The target is the mycothiol-dependent maleylpyruvate isomerase metal-binding domain-containing protein from Actinomycetota.

Target sequence: MPNPLDPRLLDSCVEGVAAAHQRLLEVVDTLTAERFAAPSSLPGWNRTTLIGHLTMNARSFVHLLACAGRGEVGEQYPGGVDARNAGIEEASLWSPEQAIKELRKAVYMLEGAWAGATNAMWNGTGTVVSGSVIAMHEIPFLRWRESVIHLTDLDVGIGYDEWPDMYVRLELERQKMAWAASHPMGLTQIPQAALKLNEKHRLAWLLQRAEVEGLPKGPGL

Starting binder, the first baseline: MDEEYLFREALKELSKTQRKLFKKVLKYFHDEFDSDSLRNFLIDFFRIMGNDEPRKIVESSNGEEAIDEIYDRLIRLLDELERE

Backbone model:
């Protein structure tokens, strides 16, 4: 169920992603070659694989926007989950130089598509890999999440204390709604111990990027 | 109609955020790719915006020198609009 277009929210998300993209590219540029083959924080994924995912994710959003620009309802990954996984596997074999180059190109292609997008294009729809229908104007927030959270997942010393305040607020609103929707009446509030944490720490717990003594594992995305 | 005027009016239709993105992306295509790639990006960009006159100007321009002149003009106009 797509949300209505909110132009101020859209602008804020686009600006936030542009900043997150620059930070991501700067960090990746500083990594030595051997670090690309070393594990990320994501089980089973080295840093090259994670960068490959971020590249394929950006390409998938460019594809959706291109379809919307033609008045079509696109599929995020043509060929579905199998095509998505094959692309990430292929990217996992890239050299460090190639991984950086492909990520940079995909980032700029995505930002270019946003720079030219009209309200008609932003109100277009597409189907994400899960089968859910989204509006094109939701893409900047989804990419912001990818860029912010996976920067931490690269495991290069960038934790949740560096997450942008506005992203954290927007994501917390989504996570509060998701919590309420997935719990029975009477248990629809986030645990009190989590509510006492500052916002970045609370979000990190909700996303399984921080453990908190006395709380069970957060729900994750 | 004056080409500079047509490009300027098209750029004014973009939000401030969109102009910042466009400038960054425009420089990337100019610096990292050949002139044909930059030309194709600009044609698609103006087509998506629905700006036929700037698109036609780019479509009628061929070769590295012509595209570099359009690039220089667009950067100058973006800089001017940023200061307004």
């Amino acid at each position: 169920m797509p949300n209505p277009l909110d132009p101020r929210l859209l602008d804020s998300c686009v600006e936030g992603v542009a900043a997150a993209h620059q930070r991501l590219l700067e960090v990746v540029d500083t990594l030595t070659a051997e670090r690309f083959a070393a594990p990320s924080s994501l089980p089973g994924w080295n840093r090259t694989t994670l960068i490959g995912h971020l590249t394929m994710n950006a390409r998938s959003f460019v594809h959706l926007l291109a379809c919307a620009g033609r008045g079509e309802v696109g599929e995020q990954y043509p060929g579905g989950v199998d095509a998505r996984n094959a692309g990430i596997e292929e990217a996992s074999l890239w050299s460090p130089e190639q991984a950086i180059k492909e990520l940079r190109k995909a980032v700029y292609m995505l930002e270019g598509a946003w720079a030219g997008a009209t309200n008609a294009m932003w109100n277009g729809t597409g189907t994400v890999v899960s089968g859910s229908v989204i509006a094109m104007h939701e893409i900047p927030f989804l990419r912001w999440r990818e860029s912010v959270i996976h920067l931490t997942d690269l495991d290069v010393g960038i934790g949740y204390d560096e997450w942008p305040d506005m992203y954290v607020r927007l994501e917390l609103e989504r996570q509060k709604m998701a919590w309420a929707a997935s719990h029975p009446m009477g248990l629809t509030q986030i645990p009190q111990a989590a509510l006492k944490l500052n916002e970045k720490h609370r979000l990190a717990w909700l996303l399984q990027r921080a453990e908190v003594e006395g709380l069970p594992k957060g729900p994750g995305l | 109609m004056d080409e500079e005027y047509l490009f300027r009016e098209a750029l004014k239709e973009l939000s401030k955020t969109q102009r910042k993105l466009f400038k960054k992306v425009l420089k990337y295509f100019h610096d990292e790719f050949d002139s044909d790639s930059l030309r194709n990006f600009l044609i698609d960009f103006f087509r998506i915006m629905g700006n036929d006159e700037p698109r036609k100007i780019v479509e009628s321009s061929n070769g590295e020198e012509a595209i570099d002149e359009i690039y220089d003009r667009l950067i100058r106009l973006l800089d001017e609009l940023e200061r307004e």

All structures and outcomes here are computed; what is reported is a predicted change in binding, not a measured one.

The first mutant was T17V/F45A. In the starting design, binder Thr17, on helix 2, packed against target Val14 and Glu15 and hydrogen-bonded to Glu15. Binder Phe45, on helix 3, packed on target Ala115 and Gly116. The verdict on T17V/F45A was unchanged predicted binding, so the baseline stayed as it was. Val17 gave up the hydrogen bond but packed on target Asp11 as well as Val14 and Glu15, while Ala45 had no steady contact. The wider apolar packing of Val17, and a new salt bridge from binder Lys20 to target Glu15, may have offset what was lost.

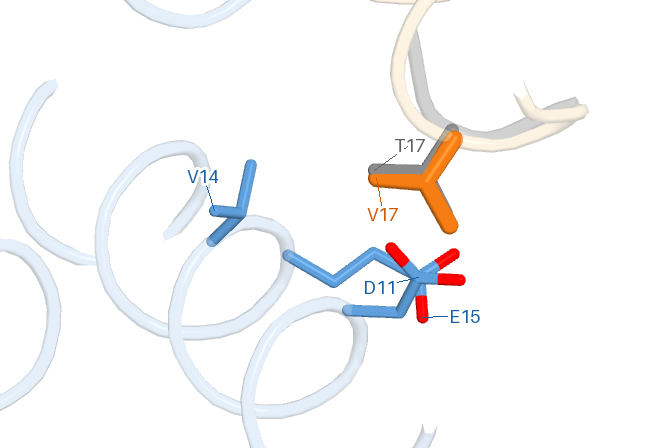
Close-up of T17V, with the old side chain in gray, the new one in orange and target residues Asp11, Val14 and Glu15 in blue. Here and below, any dashes link polar atoms that lie close in one sampled model; the text follows the consensus of the predictions, so the two can differ.

The next mutant, Q18E/K24M, changed two helix 2 residues. Binder Gln18 packed on target Ala115, and its side chain hydrogen-bonded to the backbone of Trp114, Ala115 and Ala117. Binder Lys24 formed a salt bridge with target Glu111, hydrogen-bonded to target Gln22 and packed on target Tyr108. The sequence containing Q18E/K24M was predicted to bind the target far more loosely, and the baseline was kept. The model did not settle on a reliable placement for this mutant, so its contacts cannot be read. A likely factor is the negative charge that Glu18 put in place of a neutral amide.

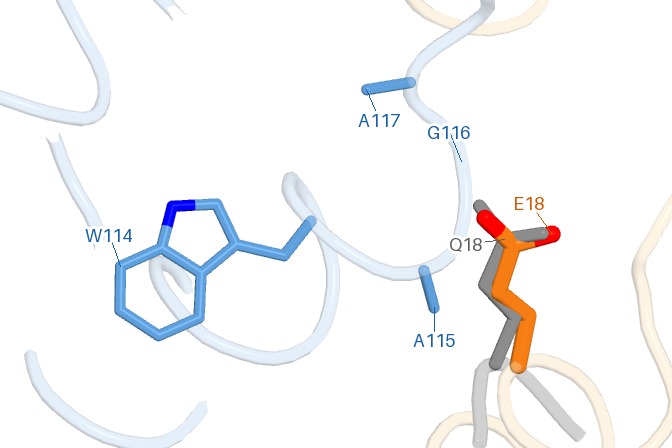
Close-up of Q18E, with target residues Trp114, Ala115, Gly116 and Ala117.

K27Q/D72Y followed. Neither binder Lys27, on helix 2, nor binder Asp72, on helix 5, had a steady contact with the target. As a result of K27Q/D72Y, predicted affinity toward the target was neither gained nor lost, and the baseline did not move. Gln27 and Tyr72 made no steady contact either. Elsewhere, binder Glu32 gained a salt bridge with target Arg104, while Thr17 lost its contacts with target Glu15 and Lys24 its salt bridge with target Glu111. The flat outcome fits two positions lying outside the interface.

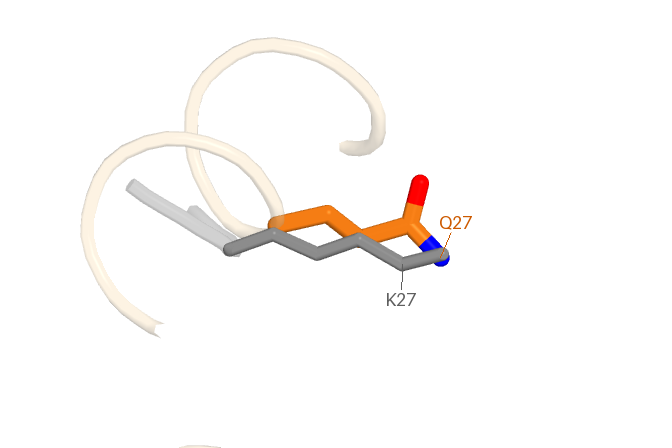
Close-up of K27Q, where no target residue is close enough to be drawn.

F22L/I48N came next. Binder Phe22, on helix 2, only grazed target Ala115, and binder Ile48, on helix 3, packed on target Met121. The verdict on F22L/I48N was improved predicted binding, and this mutant became the new baseline. Leu22 still only grazed Ala115 and Asn48 still packed on Met121, so the contacts do not explain the gain, nor do they show which mutation produced it.

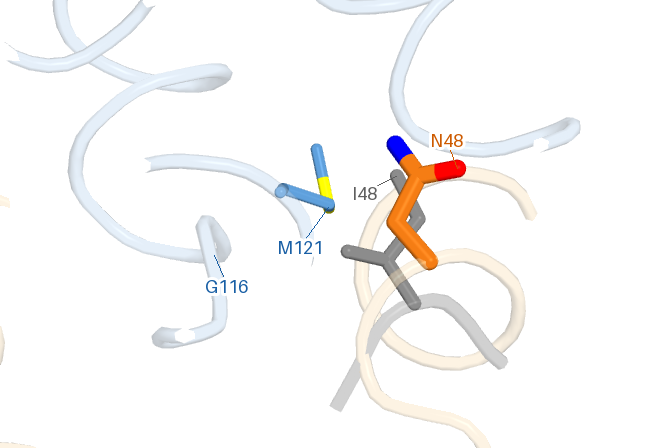
Close-up of I48N, with target residues Gly116 and Met121.

On that new baseline, L21V/F45M was modelled. Binder Leu21, on helix 2, packed on target Glu111, Trp114 and Ala115; binder Phe45 again packed on target Ala115 and Gly116. The sequence containing L21V/F45M was predicted to bind the target more loosely, and the baseline was retained. Val21 lost Trp114, and Met45 kept only Gly116. Binder Leu14 and Leu22 picked up packing on Gly116 and Ala115 respectively, evidently without making up the difference. The shorter side chain of Val21 probably filled less of the space beside Trp114.

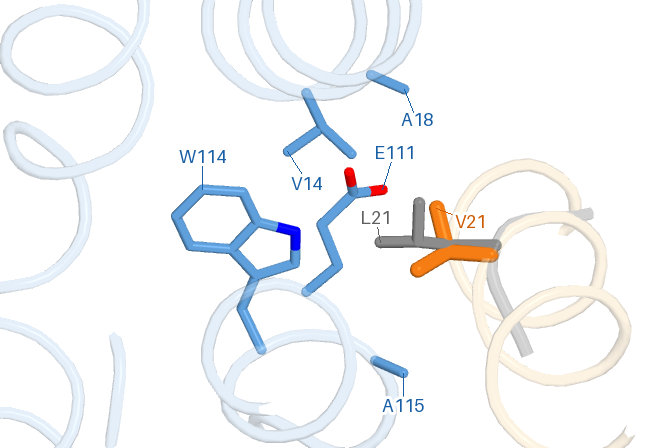
Close-up of L21V, with target residues Val14, Ala18, Glu111, Trp114 and Ala115.

T17V/V25D brought T17V back with a different partner. Binder Thr17 still packed on target Val14 and Glu15 and hydrogen-bonded to Glu15, while binder Val25, also on helix 2, packed on target Glu111 and Gly112. As a result of T17V/V25D, predicted affinity toward the target was lost, and the baseline stood. Val17 packed on Asp11, Val14 and Glu15, as it had before. Asp25, however, sat close to Glu111, and repulsion between these two negative charges is the likelier problem, since T17V had been tolerated alongside F45A.

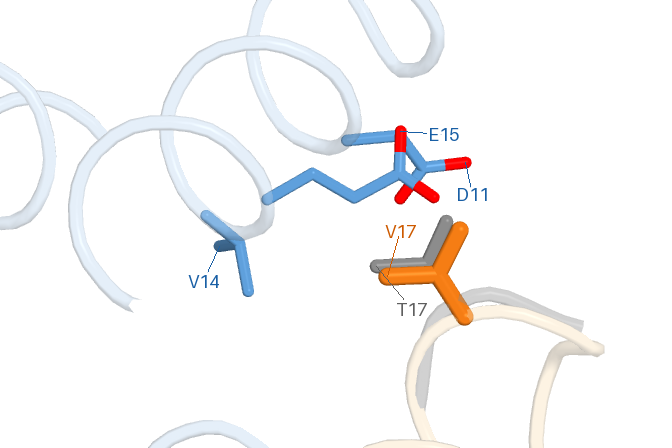
Close-up of T17V, with target residues Asp11, Val14 and Glu15.

In L14F/Q18E, binder Leu14, in a loop, had only brushed target Ala115, while Gln18 held the backbone of target Trp114, Ala115 and Ala117 and packed on Ala115. The verdict on L14F/Q18E was strongly reduced predicted binding; the baseline was unchanged. Phe14 packed on target Gly116, but Glu18 had only slight contact with Trp114, Ala115, Ala117 and Trp122, and its hydrogen bonds were gone. Binder Leu21 also lost Trp114, and binder Met49 lost Gly116. A charged Glu18 again appears to be a poor stand-in for neutral Gln18, though L14F may have contributed.

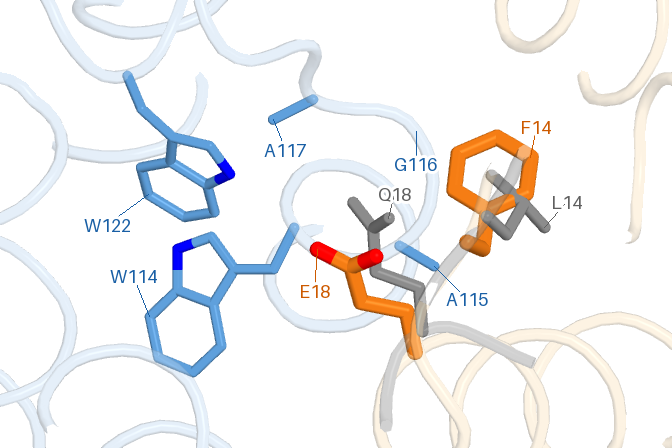
Close-up of Q18E and L14F, with target residues Trp114, Ala115, Gly116, Ala117 and Trp122.

K24R/E32I was the next mutant. Binder Lys24 paired with target Glu111, hydrogen-bonded to target Gln22 and packed on Gln22 and Tyr108; binder Glu32, on helix 2, had no steady contact. The sequence containing K24R/E32I was predicted to bind the target with unchanged tightness, and the baseline remained. Arg24 kept the salt bridge with Glu111 and exchanged the other contacts for packing on target Ala18 and a hydrogen bond to its backbone. Ile32 lightly touched target Arg104. Trading one positive side chain for another is a modest change, which may be why the prediction stayed level.

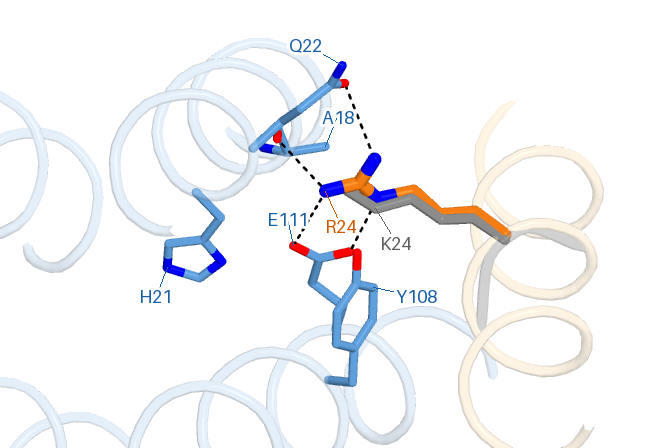
Close-up of K24R, with target residues Ala18, His21, Gln22, Tyr108 and Glu111.

L21F/F45L returned to a pair of positions already seen. Binder Leu21 packed on target Glu111, Trp114 and Ala115, and binder Phe45 on Ala115 and Gly116. As a result of L21F/F45L, much of the predicted affinity toward the target was lost, and the baseline was kept. Phe21 moved to target Val14 and Ala18, leaving all three earlier partners, and Leu45 scarcely reached Gly116. Binder Gln18 also lost its hydrogen bond to the Trp114 backbone. The bulkier aromatic ring at 21 was probably too large for the place Leu21 had filled.

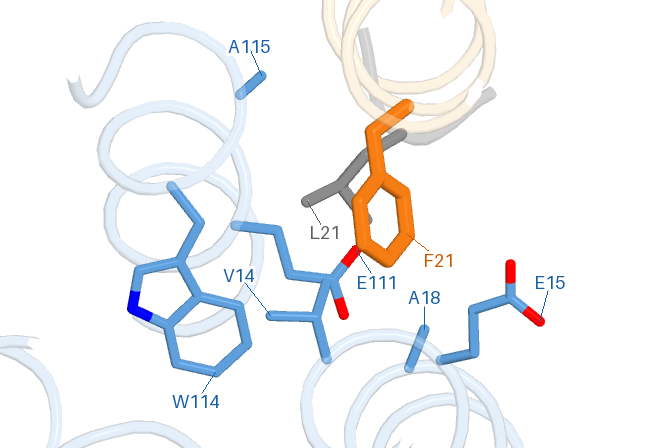
Close-up of L21F, with target residues Val14, Glu15, Ala18, Glu111, Trp114 and Ala115.

L22K/E32R placed two positive residues on helix 2. Binder Leu22 had merely skimmed target Ala115, and binder Glu32 had no steady contact. The verdict on L22K/E32R was strongly reduced predicted binding, and the baseline stayed. Lys22 packed on Ala115, but Arg32 lay close to target Arg104, and binder Phe45 lost its packing on Ala115. Repulsion between the two arginines is a plausible cause, although the mutations were not separated.

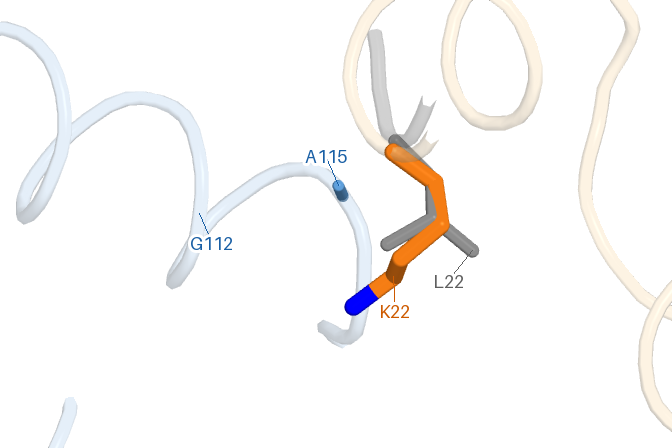
Close-up of L22K, with target residues Gly112 and Ala115.

F41L/N48Q changed two helix 3 residues. Binder Phe41 packed on target Gly112, and binder Asn48 on target Met121. The sequence containing F41L/N48Q was predicted to bind the target about as tightly as before, so the baseline was not replaced. Leu41 left Gly112 and made only slight contact with target Met109. Gln48 kept Met121, added packing on Gly116, and hydrogen-bonded to the backbone of target Ala113 and Gly116. The new polar contacts of the longer Gln48 may have balanced the smaller side chain at 41.

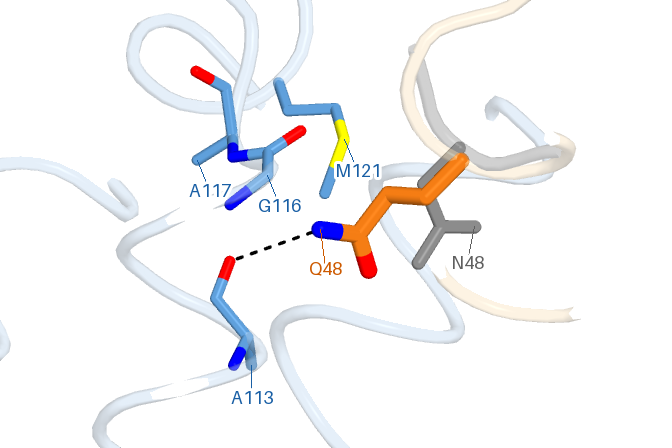
Close-up of N48Q, with target residues Ala113, Gly116, Ala117 and Met121.

L14M/Q18L paired the loop position with Gln18 again. Leu14 made only marginal contact with target Ala115, while Gln18 packed there and hydrogen-bonded to the backbone of Trp114, Ala115 and Ala117. As a result of L14M/Q18L, predicted affinity toward the target was lost, and the baseline held. Met14 and Leu18 both packed on Ala115, but the backbone hydrogen bonds disappeared, as did binder Leu21's packing on Trp114. An apolar Leu18 cannot replace the hydrogen bonds of Gln18, which probably mattered.

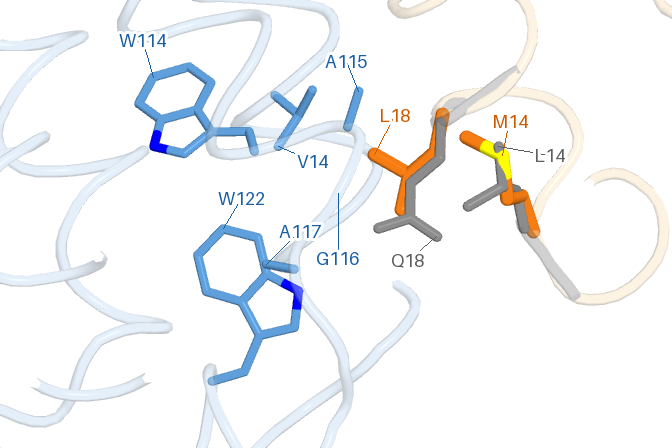
Close-up of Q18L and L14M, with target residues Val14, Trp114, Ala115, Gly116, Ala117 and Trp122.

L14F/L22I left Gln18 in place. Binder Leu14 and Leu22 each had only fleeting contact with target Ala115. The verdict on L14F/L22I was strongly reduced predicted binding, with the baseline unchanged. Phe14 packed on target Gly116 and Ile22 on Ala115, yet Gln18 lost its hydrogen bond to the Trp114 backbone and Leu21 its packing on Trp114. The larger ring at 14 may have disturbed those neighbors, but the L22I contribution is unknown.

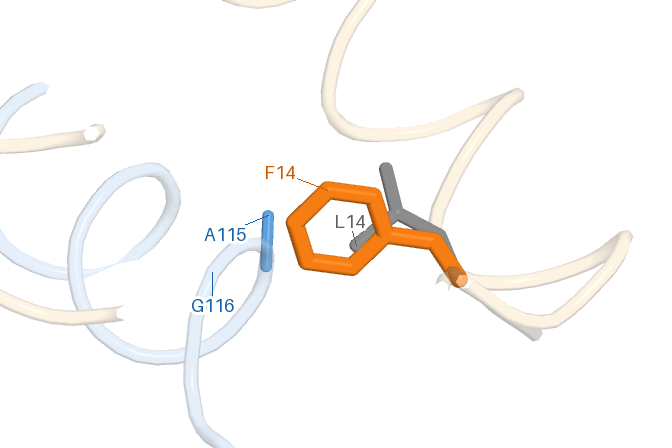
Close-up of L14F, with target residues Ala115 and Gly116.

K24P/F29P put two prolines into helix 2. Binder Lys24 held target Glu111, Gln22 and Tyr108, and binder Phe29 packed on target Met109. The sequence containing K24P/F29P was predicted to bind the target more loosely, and the baseline was kept. Pro24 hardly met Tyr108, and Pro29 had no steady contact. New packing by Leu21 on target Val14 and by Leu22 on Ala115 did not compensate. Proline commonly disrupts helices, which is the likeliest reason.

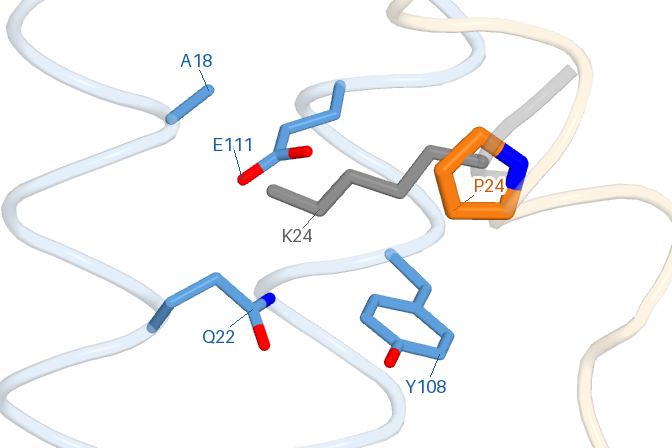
Close-up of K24P, with target residues Ala18, Gln22, Tyr108 and Glu111.

K24S/F33E removed Lys24, with its salt bridge to target Glu111 and its contacts with target Gln22 and Tyr108, and binder Phe33, a loop residue packed on target Lys105. As a result of K24S/F33E, predicted affinity toward the target was gained, and this mutant became the baseline. Ser24 only lightly touched Tyr108 and Glu111, Glu33 had no steady contact, and Leu21 added packing on target Val14. These contacts do not account for the gain; a negative charge near Lys105 may have helped, but neither mutation was isolated.

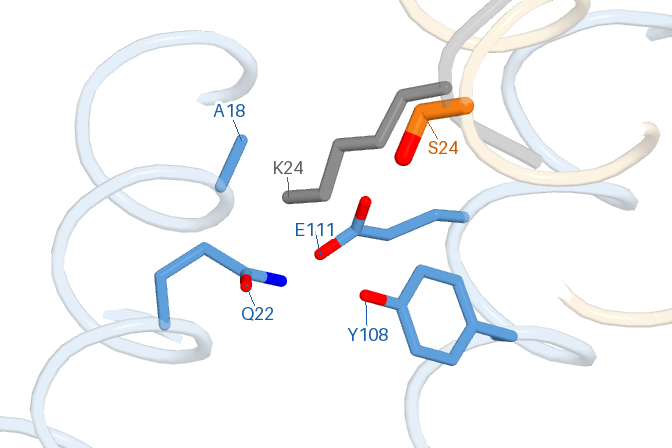
Close-up of K24S, with target residues Ala18, Gln22, Tyr108 and Glu111.

The best design overall was therefore this last baseline, carrying F22L/K24S/F33E/I48N relative to the start and predicted to bind far more tightly than it.

Final binder: MDEEYLFREALKELSKTQRKLLKSVLKYFHDEEDSDSLRNFLIDFFRNMGNDEPRKIVESSNGEEAIDEIYDRLIRLLDELERE

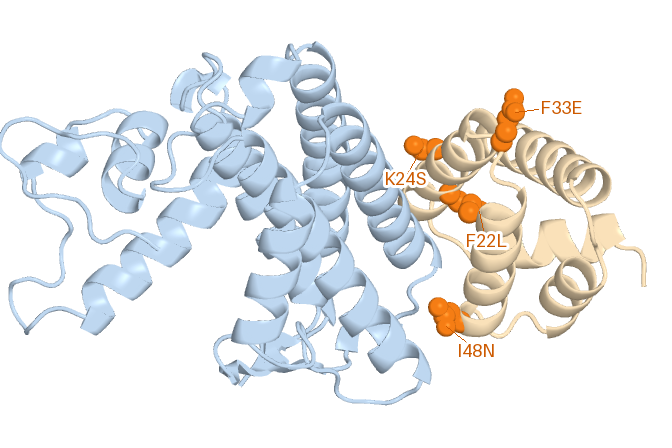
The whole final complex, with the target in pale blue, the binder in pale orange and the side chains that differ from the start as orange spheres.

For this target, the predictions favor a binder whose helix 2 carries most of the interface. Position 18 wants a neutral side chain that can hydrogen-bond to the backbone around target Ala115 and Ala117; Glu and Leu there both accompanied predicted losses. Position 21 wants Leu, against target Val14, Glu111, Trp114 and Ala115; Val and Phe each came with weaker predicted binding, though always alongside a change at 45. Position 25 is best kept apolar, because an acid there faces Glu111. Thr17 can probably become Val.

Helix 3 adds apolar packing from Phe41, Phe45 and Met49, of which 41 and 45 tolerated some trimming in certain pairings. Position 48 accepts a polar Asn or Gln beside Met121. Position 24 need not be Lys: Arg came with level predicted binding, and Ser belonged to a pair with a predicted gain. Leu14 and Leu22 are safest left alone, since every change tried from them came in a mutant predicted to bind more weakly. What to avoid is proline within helix 2, a positive charge at 32 near Arg104, and a negative one at 18 or 25.